# Designing a nanobody against an acyl carrier protein

An arginine on a surface loop is the landmark of this site on an acyl carrier protein from Verrucomicrobiota. Around it lie hydrophobic side chains and several aspartates. The binder is a 122-residue nanobody.

Target sequence: MTNLLVTYDELRSLLVECCMLRIPIESIGEETPFFGPDGIGLDSIDALQLTAELERRYGVTIREPEEARKALENLSTLRAWLLAQQSLEGK

Starting nanobody: QVQLQESGGGLVQAGGSLRLSCAASGRTSSLGFSGWFRQAPGKEREFVAAVFNRGKYTYNADSVKGRFTISRDNAKNTVSLQMNSLKPEDTAVYYCAAIPPGPVKRPGTDYWGQGTQVTVSS

Co-folded model of the target and the binder:
């Protein structure tokens, strides 16, 4: 049973550690895009690493590439997706 | 190959305002992150505000939210920090930084300015 509240700071730490980002974890805004030139600049390999780490830490699985694209847009979308997964599993 | 120069620091009374500027020169086309950090005497350097690529996305540390506004002028390669409602706790040396986007596995170098002193008196 995973019922911990997922915080933005926890997700910032996961992102920086998992992808070994140069920028400080405090600099990542909730709406800052993970991908593309307007944001952090992650690529598809980073996305695979993130999905593996999410499974390891939260016991969740992203089942389809399109689900990954939507969940991994920014911290806000990732947190919302994780909370939705925890609600399904925790009930 | 990138040089950053801060300006706009100084002495101001509590409640006042300052505007810091950071001018970038050299090969600036690959910069994705620009931001401001500060360091008070005896403390670790802390994040203040960031603007990602072309000024579209910004983020401020909680301690300065609602008071500081970061912006970027891409034509001038200048990043500015408008600091309003200043408090004595904001006293620090302020540094601008340009950090290549993406993970450390990608090539790139962080660039830092030499800092500008901001002093807020009560």
């Amino acid at each position: 049973m995973t019922n911990l509240l997922v915080t933005y700071d926890e997700l910032r730490s996961l992102l920086v550690e998992c992808c070994m980002l140069r920028i400080p974890i405090e600099s990542i805004g909730e709406e800052t895009p993970f991908f593309g030139p307007d944001g952090i600049g992650l690529d598809s390999i980073d996305a695979l690493q993130l999905t593996a780490e999410l499974e390891r830490r939260y016991g969740v699985t992203i089942r389809e590439p399109e689900e990954a694209r939507k969940a991994l847009e920014n911290l806000s979308t990732l947190r919302a997706w994780l909370l939705a997964q925890q609600s399904l599993e925790g009930k | 190959q990138v040089q950053l120069q801060e300006s706009g620091g100084g002495l101001v009374q509590a409640g006042g305002s300052l505007r810091l500027s950071c001018a970038a020169s050299g090969r600036t086309s690959s910069l994705g992150f620009s931001g401001w950090f500060r360091q008070a005497p005896g403390k670790e350097r802390e994040f203040v505000a960031a603007v990602f690529n072309r000024g579209k996305y910004t983020y401020n540390a909680d301690s300065v939210k609602g008071r500081f506004t970061i912006s970027r002028d891409n034509a001038k390669n200048t990043v500015s920090l408008q600091m309003n409602s200043l408090k004595p706790e904001d006293t620090a040396v302020y540094y601008c930084a340009a950090i290549p986007p993406g993970p450390v596995k990608r090539p790139g170098t962080d660039y830092w300015g030499q800092g500008t002193q901001v002093t807020v008196s009560s």

Numbering runs sequentially along each chain and follows no antibody scheme. Structures and outcomes alike come from computer prediction, and none has been confirmed by experiment.

At the outset, the binder's CDR3 wraps around that arginine, R22, and reaches the target's D43 and D46. CDR2 lies along the target's P33 to G39, while CDR1 and framework residues cover its I23 to S27. Every substitution is made in the binder, and each mutant is compared with the current lead, initially the starting nanobody.

1. What does A50V do in CDR2? The mutant ranks worse. A50 only grazes the target's S27, and with valine the model cannot place the binder reliably. A branched side chain may crowd this spot, but there are no dependable contacts to show it.

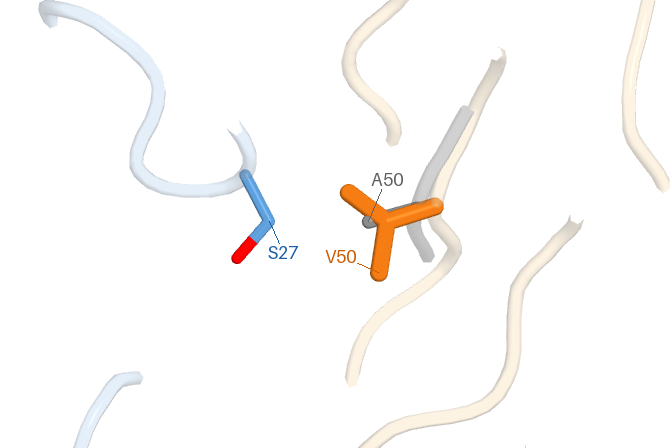
A50V near the target's S27, with the old side chain in gray, the new one in orange and target residues in blue. Dashes in these pictures mark polar contacts in a single prediction; the discussion ignores those that don't recur across predictions.

2. How do N53I in CDR2 and P101E in CDR3 fare together? Predicted affinity is lower. N53 had hydrogen-bonded to the backbone of the target's P37 and rested against D38, while P101 brushed the target's I40. The mutant's pose is uncertain, and neither substitution can be singled out.

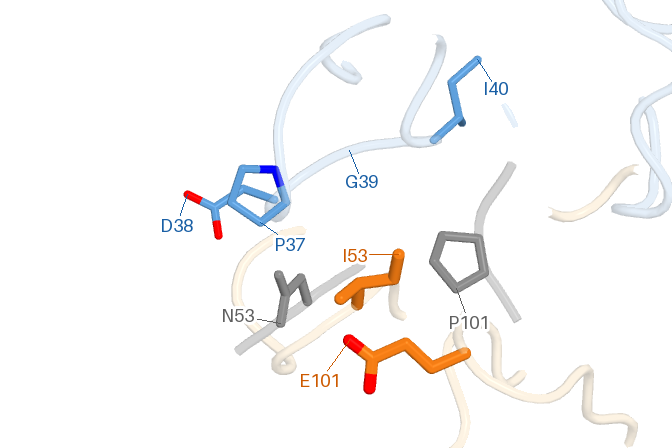
N53I and P101E with the target's P37, D38, G39 and I40.

3. What happens with K105R in CDR3? The mutant is a better predicted binder and becomes the current lead. Lysine forms a salt bridge with the target's D46, whereas arginine bridges to both D43 and D46. Its broad guanidinium group probably suits the paired carboxylates, outweighing contacts lost from the binder's K56 and P103.

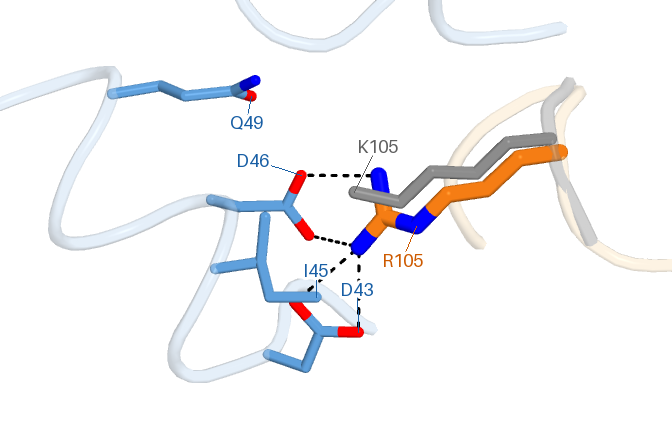
K105R with the target's D43, I45, D46 and Q49.

4. What follows from N53G? It ranks better and is carried forward. Asparagine hydrogen-bonds to the target's D38 and the backbone of P37, while glycine hardly reaches either, and the binder's F52 also loses touch with the target's I23. The contacts do not explain the gain, though glycine may let CDR2 bend more comfortably.

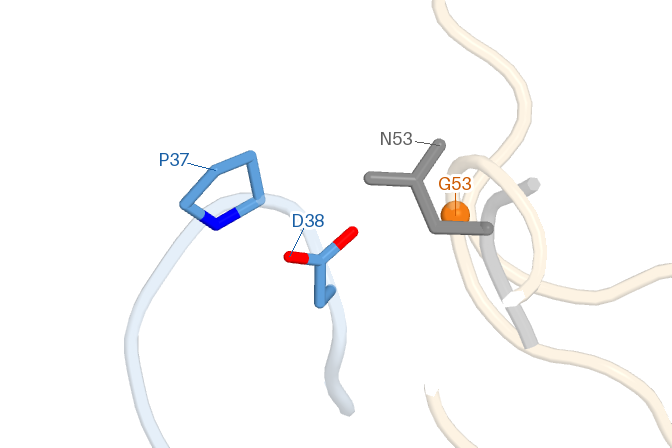
N53G beside the target's P37 and D38.

5. How does F52M affect the neighboring position? This mutant is a poorer predicted binder. Phenylalanine lies against the target's T32 and G39, and methionine keeps T32 but trades G39 for I40. A flat ring may cover this surface better than a flexible chain.

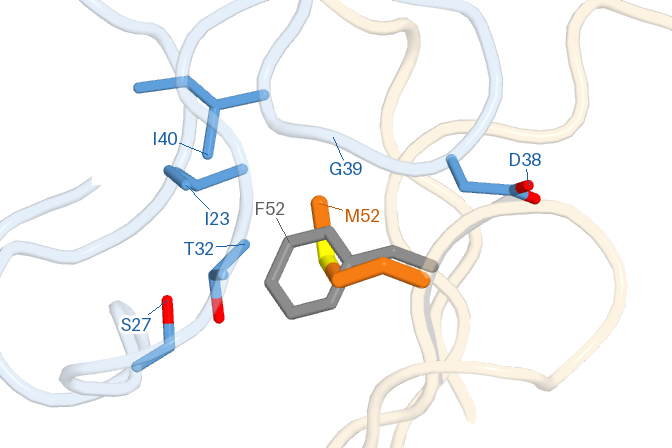
F52M among the target's I23, S27, T32, D38, G39 and I40.

6. What comes of pairing Y57I in CDR2 with V104D in CDR3? Predicted affinity is far lower. Isoleucine keeps tyrosine's contact with the target's P33 but loses D38. Aspartate preserves valine's backbone hydrogen bonds to the target's M20 and R22, and replaces its packing against R22 with a salt bridge. The binder's P100 and R105 also lose packing contacts. The new charge pair evidently does not compensate, although either substitution could cause the drop.

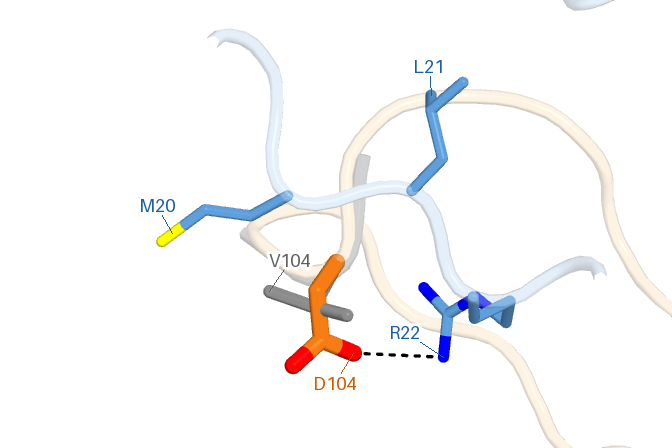
V104D with the target's M20, L21 and R22.

7. Does R54S in CDR2 make a difference? The mutant ranks about the same, so the current lead stays. Arginine only skims the target's D38, whereas serine hydrogen-bonds to it through both backbone and side chain. Meanwhile the binder's V104 stops resting on the target's R22. The new bonds may simply replace bonds to water.

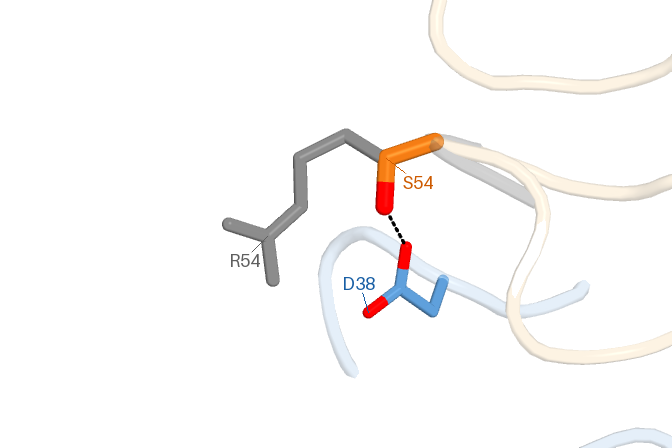
R54S beside the target's D38.

8. What does A50V do now that R105 and G53 are in place? By the model, this mutant is far less likely to bind. Alanine again has only a glancing contact with the target's S27, and valine again leaves the pose unresolved. Two backgrounds thus suggest that there is little spare room here.

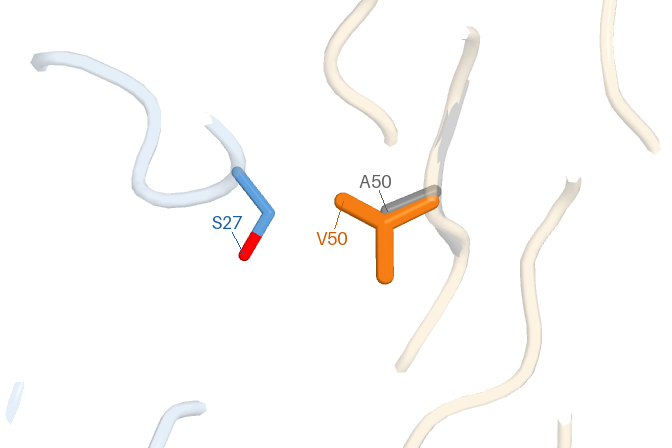
A50V near the target's S27, with the mutant laid onto the earlier design's pose.

9. How does CDR3 respond to P103T? The mutant ranks far worse. Threonine keeps proline's backbone hydrogen bond to the target's R22 and adds another through its hydroxyl, and the binder's F52 gains contacts. However, G102 loses its backbone bond to the target's I40, P100 leaves R22, and Y59 leaves the target's I28. Proline's ring probably holds the loop in shape for its neighbors.

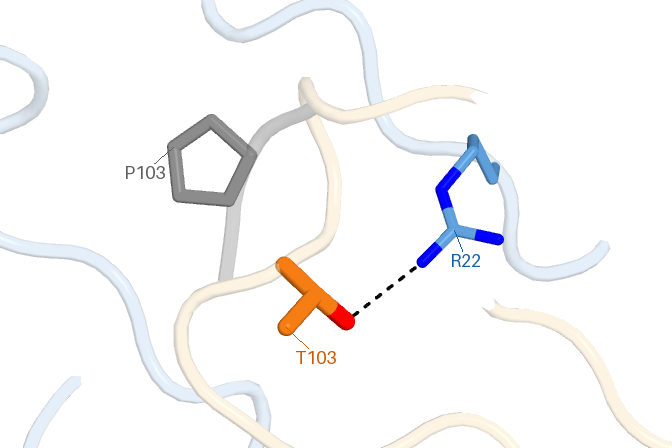
P103T beside the target's R22, with the old binder laid onto the new pose.

10. What is the effect of F33N in CDR1? Predicted affinity falls sharply. Phenylalanine sits against the target's I23 and S27, and with asparagine no trustworthy pose emerges. A small polar amide is presumably a poor cover for the hydrophobic I23.

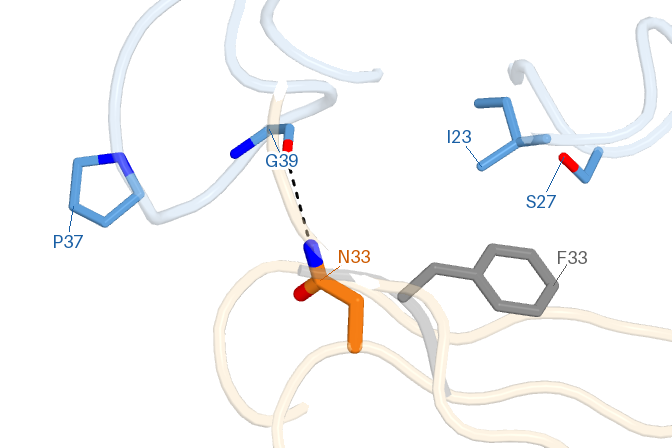
F33N with the target's I23, S27, P37 and G39.

11. What about G32R in CDR1 together with Y59Q in CDR2? The mutant is a far better predicted binder, and both substitutions enter the current lead. Glycine scarcely met the target's G39, while arginine reaches across to lie on P37. Glutamine gives up tyrosine's hydrogen bond to the target's R12 but still contacts S27, I28 and G29. The binder's F47 gains the target's P24, and F52 gains I23 and S27. Closer seating of these rings may explain the result, but neither substitution is tested alone.

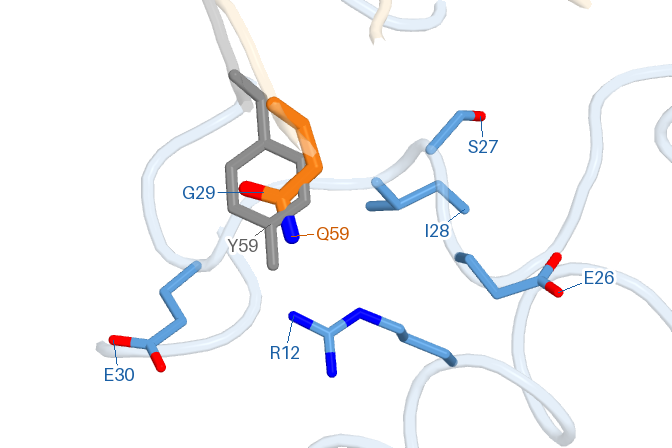
Y59Q with the target's R12 and E26 to E30.

12. Where does R32A combined with F52L lead? It ranks far worse. Alanine loses arginine's contact with the target's P37. Leucine meets only the target's I40, where phenylalanine spanned I23, S27, T32 and G39. The binder's R54, P101 and P103 lose contacts too. Both side chains shrink, and either could be responsible.

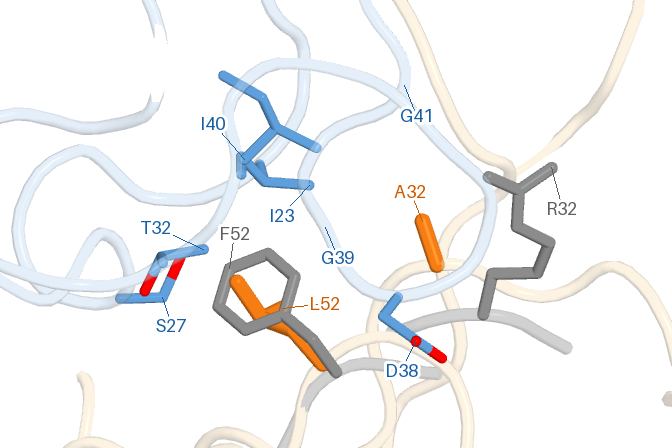
F52L and R32A with the target's I23, S27, T32 and D38 to G41.

13. What does F52A do on its own? Predicted affinity is much lower. Alanine abandons the ring's contacts and merely brushes the target's D38. The binder's R54 and Y57 lose their hold on D38, and P101 leaves the target's I23. With R32 retained, the loss traces to position 52, whose ring appears to support the surrounding interface as well.

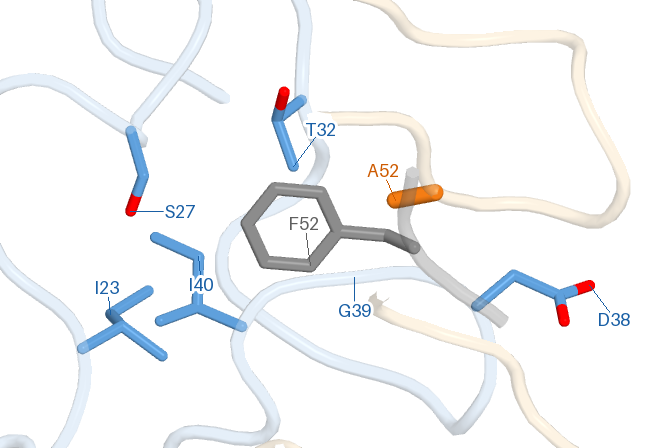
F52A among the target's I23, S27, T32, D38, G39 and I40.

14. How does G102N play out in CDR3? The mutant is less likely to bind, by the model. Glycine makes a backbone-to-backbone hydrogen bond with the target's I40, which asparagine loses while only grazing G41 and D46. The binder's P100 and P101 also lose contacts, though its D110 gains a salt bridge to the target's R22. A side chain here probably disturbs the close approach of the two backbones.

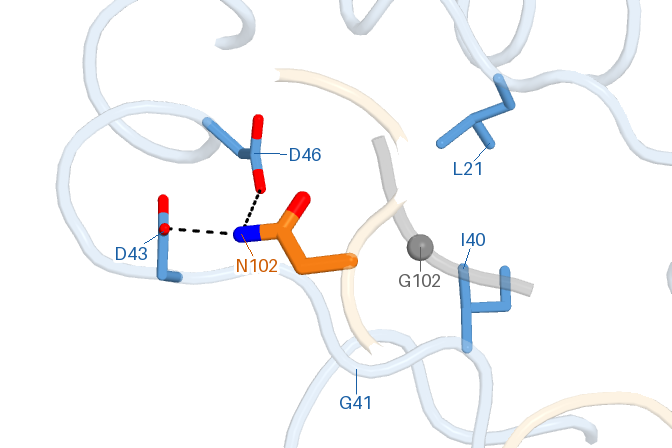
G102N with the target's L21, I40, G41, D43 and D46.

15. What results from I99V plus P100Q in CDR3? The mutant is a much poorer predicted binder. Valine hardly reaches the target's R22 and I23, which isoleucine covered, and glutamine makes no lasting contact where proline lay against R22. The bond from the binder's G102 to the target's I40 disappears, and the D110 salt bridge again accompanies a loss. The loop seems to shift, though the two effects cannot be separated.

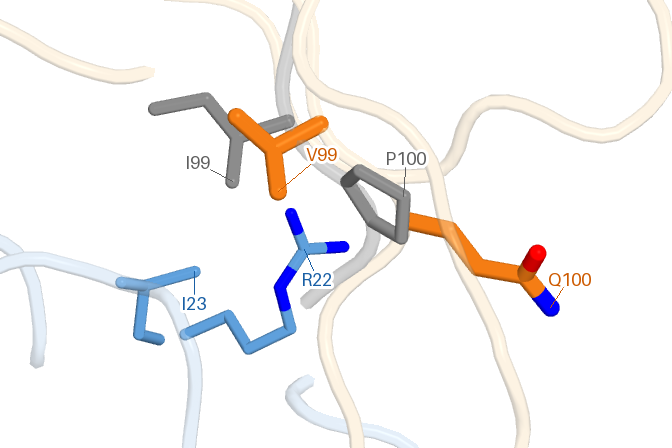
I99V and P100Q beside the target's R22 and I23.

16. How do R32L and F52I perform together? They rank far worse. Leucine contacts the target's I23 instead of P37. Isoleucine keeps the ring's contacts with the target's S27, T32 and G39 but loses I23, and the binder's P101 leaves both I23 and I40. Hydrophobicity alone seems insufficient for this pair, although each substitution's share is unknown.

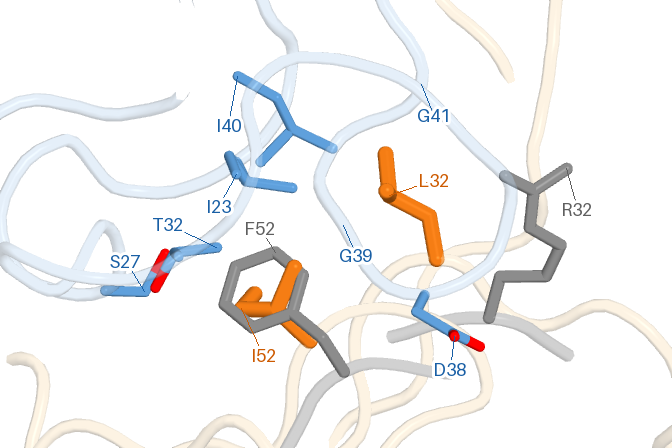
F52I and R32L with the target's I23, S27, T32 and D38 to G41.

17. What happens when G53S joins I99V? Predicted affinity is lower. Serine hydrogen-bonds to the backbone of the target's P37 and meets D38, which glycine hardly touched, while valine keeps isoleucine's contacts with the target's R22 and I23. The binder's F52 loses S27, and R54 loses its backbone bond to D38. This fits a preference for glycine at 53, but valine may contribute.

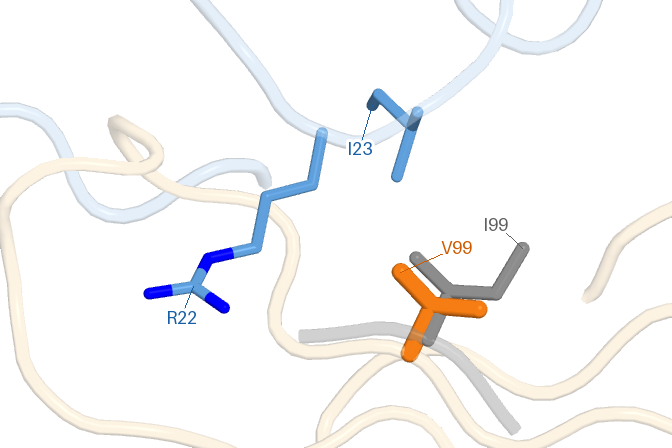
I99V beside the target's R22 and I23.

The best design overall is mutant 11, carrying G32R, N53G, Y59Q and K105R. It ranks far better than the starting nanobody, and its interface is predicted with confidence.

Final nanobody: QVQLQESGGGLVQAGGSLRLSCAASGRTSSLRFSGWFRQAPGKEREFVAAVFGRGKYTQNADSVKGRFTISRDNAKNTVSLQMNSLKPEDTAVYYCAAIPPGPVRRPGTDYWGQGTQVTVSS

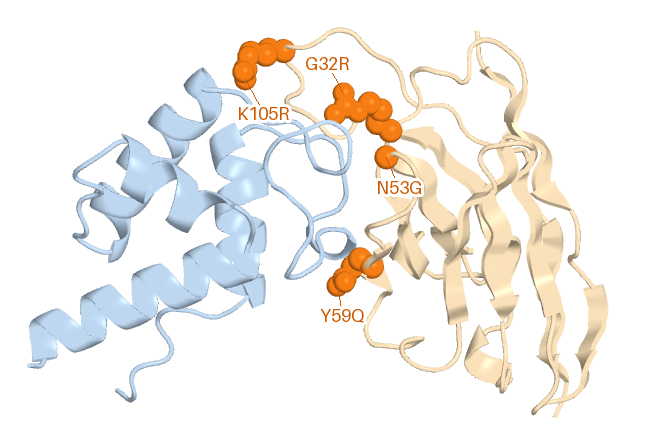
The final complex, with the target in pale blue, the binder in pale orange and side chains that differ from the start as orange spheres.

So what does this target want from a binder? The predictions favor a CDR3 that keeps its shape around the target's R22, with P103 and G102 preserving the backbone bond to I40. The binder's V104, R106 and G108 bond to R22 through their backbones, and I99 and P100 lie against it. Arginine is preferred to lysine at 105, facing the target's D43 and D46.

On the target's I23 and S27, the predictions favor the aromatic rings of the binder's F33 and F52, with F37 and F47 covering P24 alongside. They also favor alanine over valine at 50, glycine at 53, and R32 with Q59 as a pair, while 54 tolerates serine. The changes to avoid, by the model, are removing the rings at 33 or 52, adding bulk at 50 or 102, and trading CDR3's shape or packing for an extra hydrogen bond or salt bridge.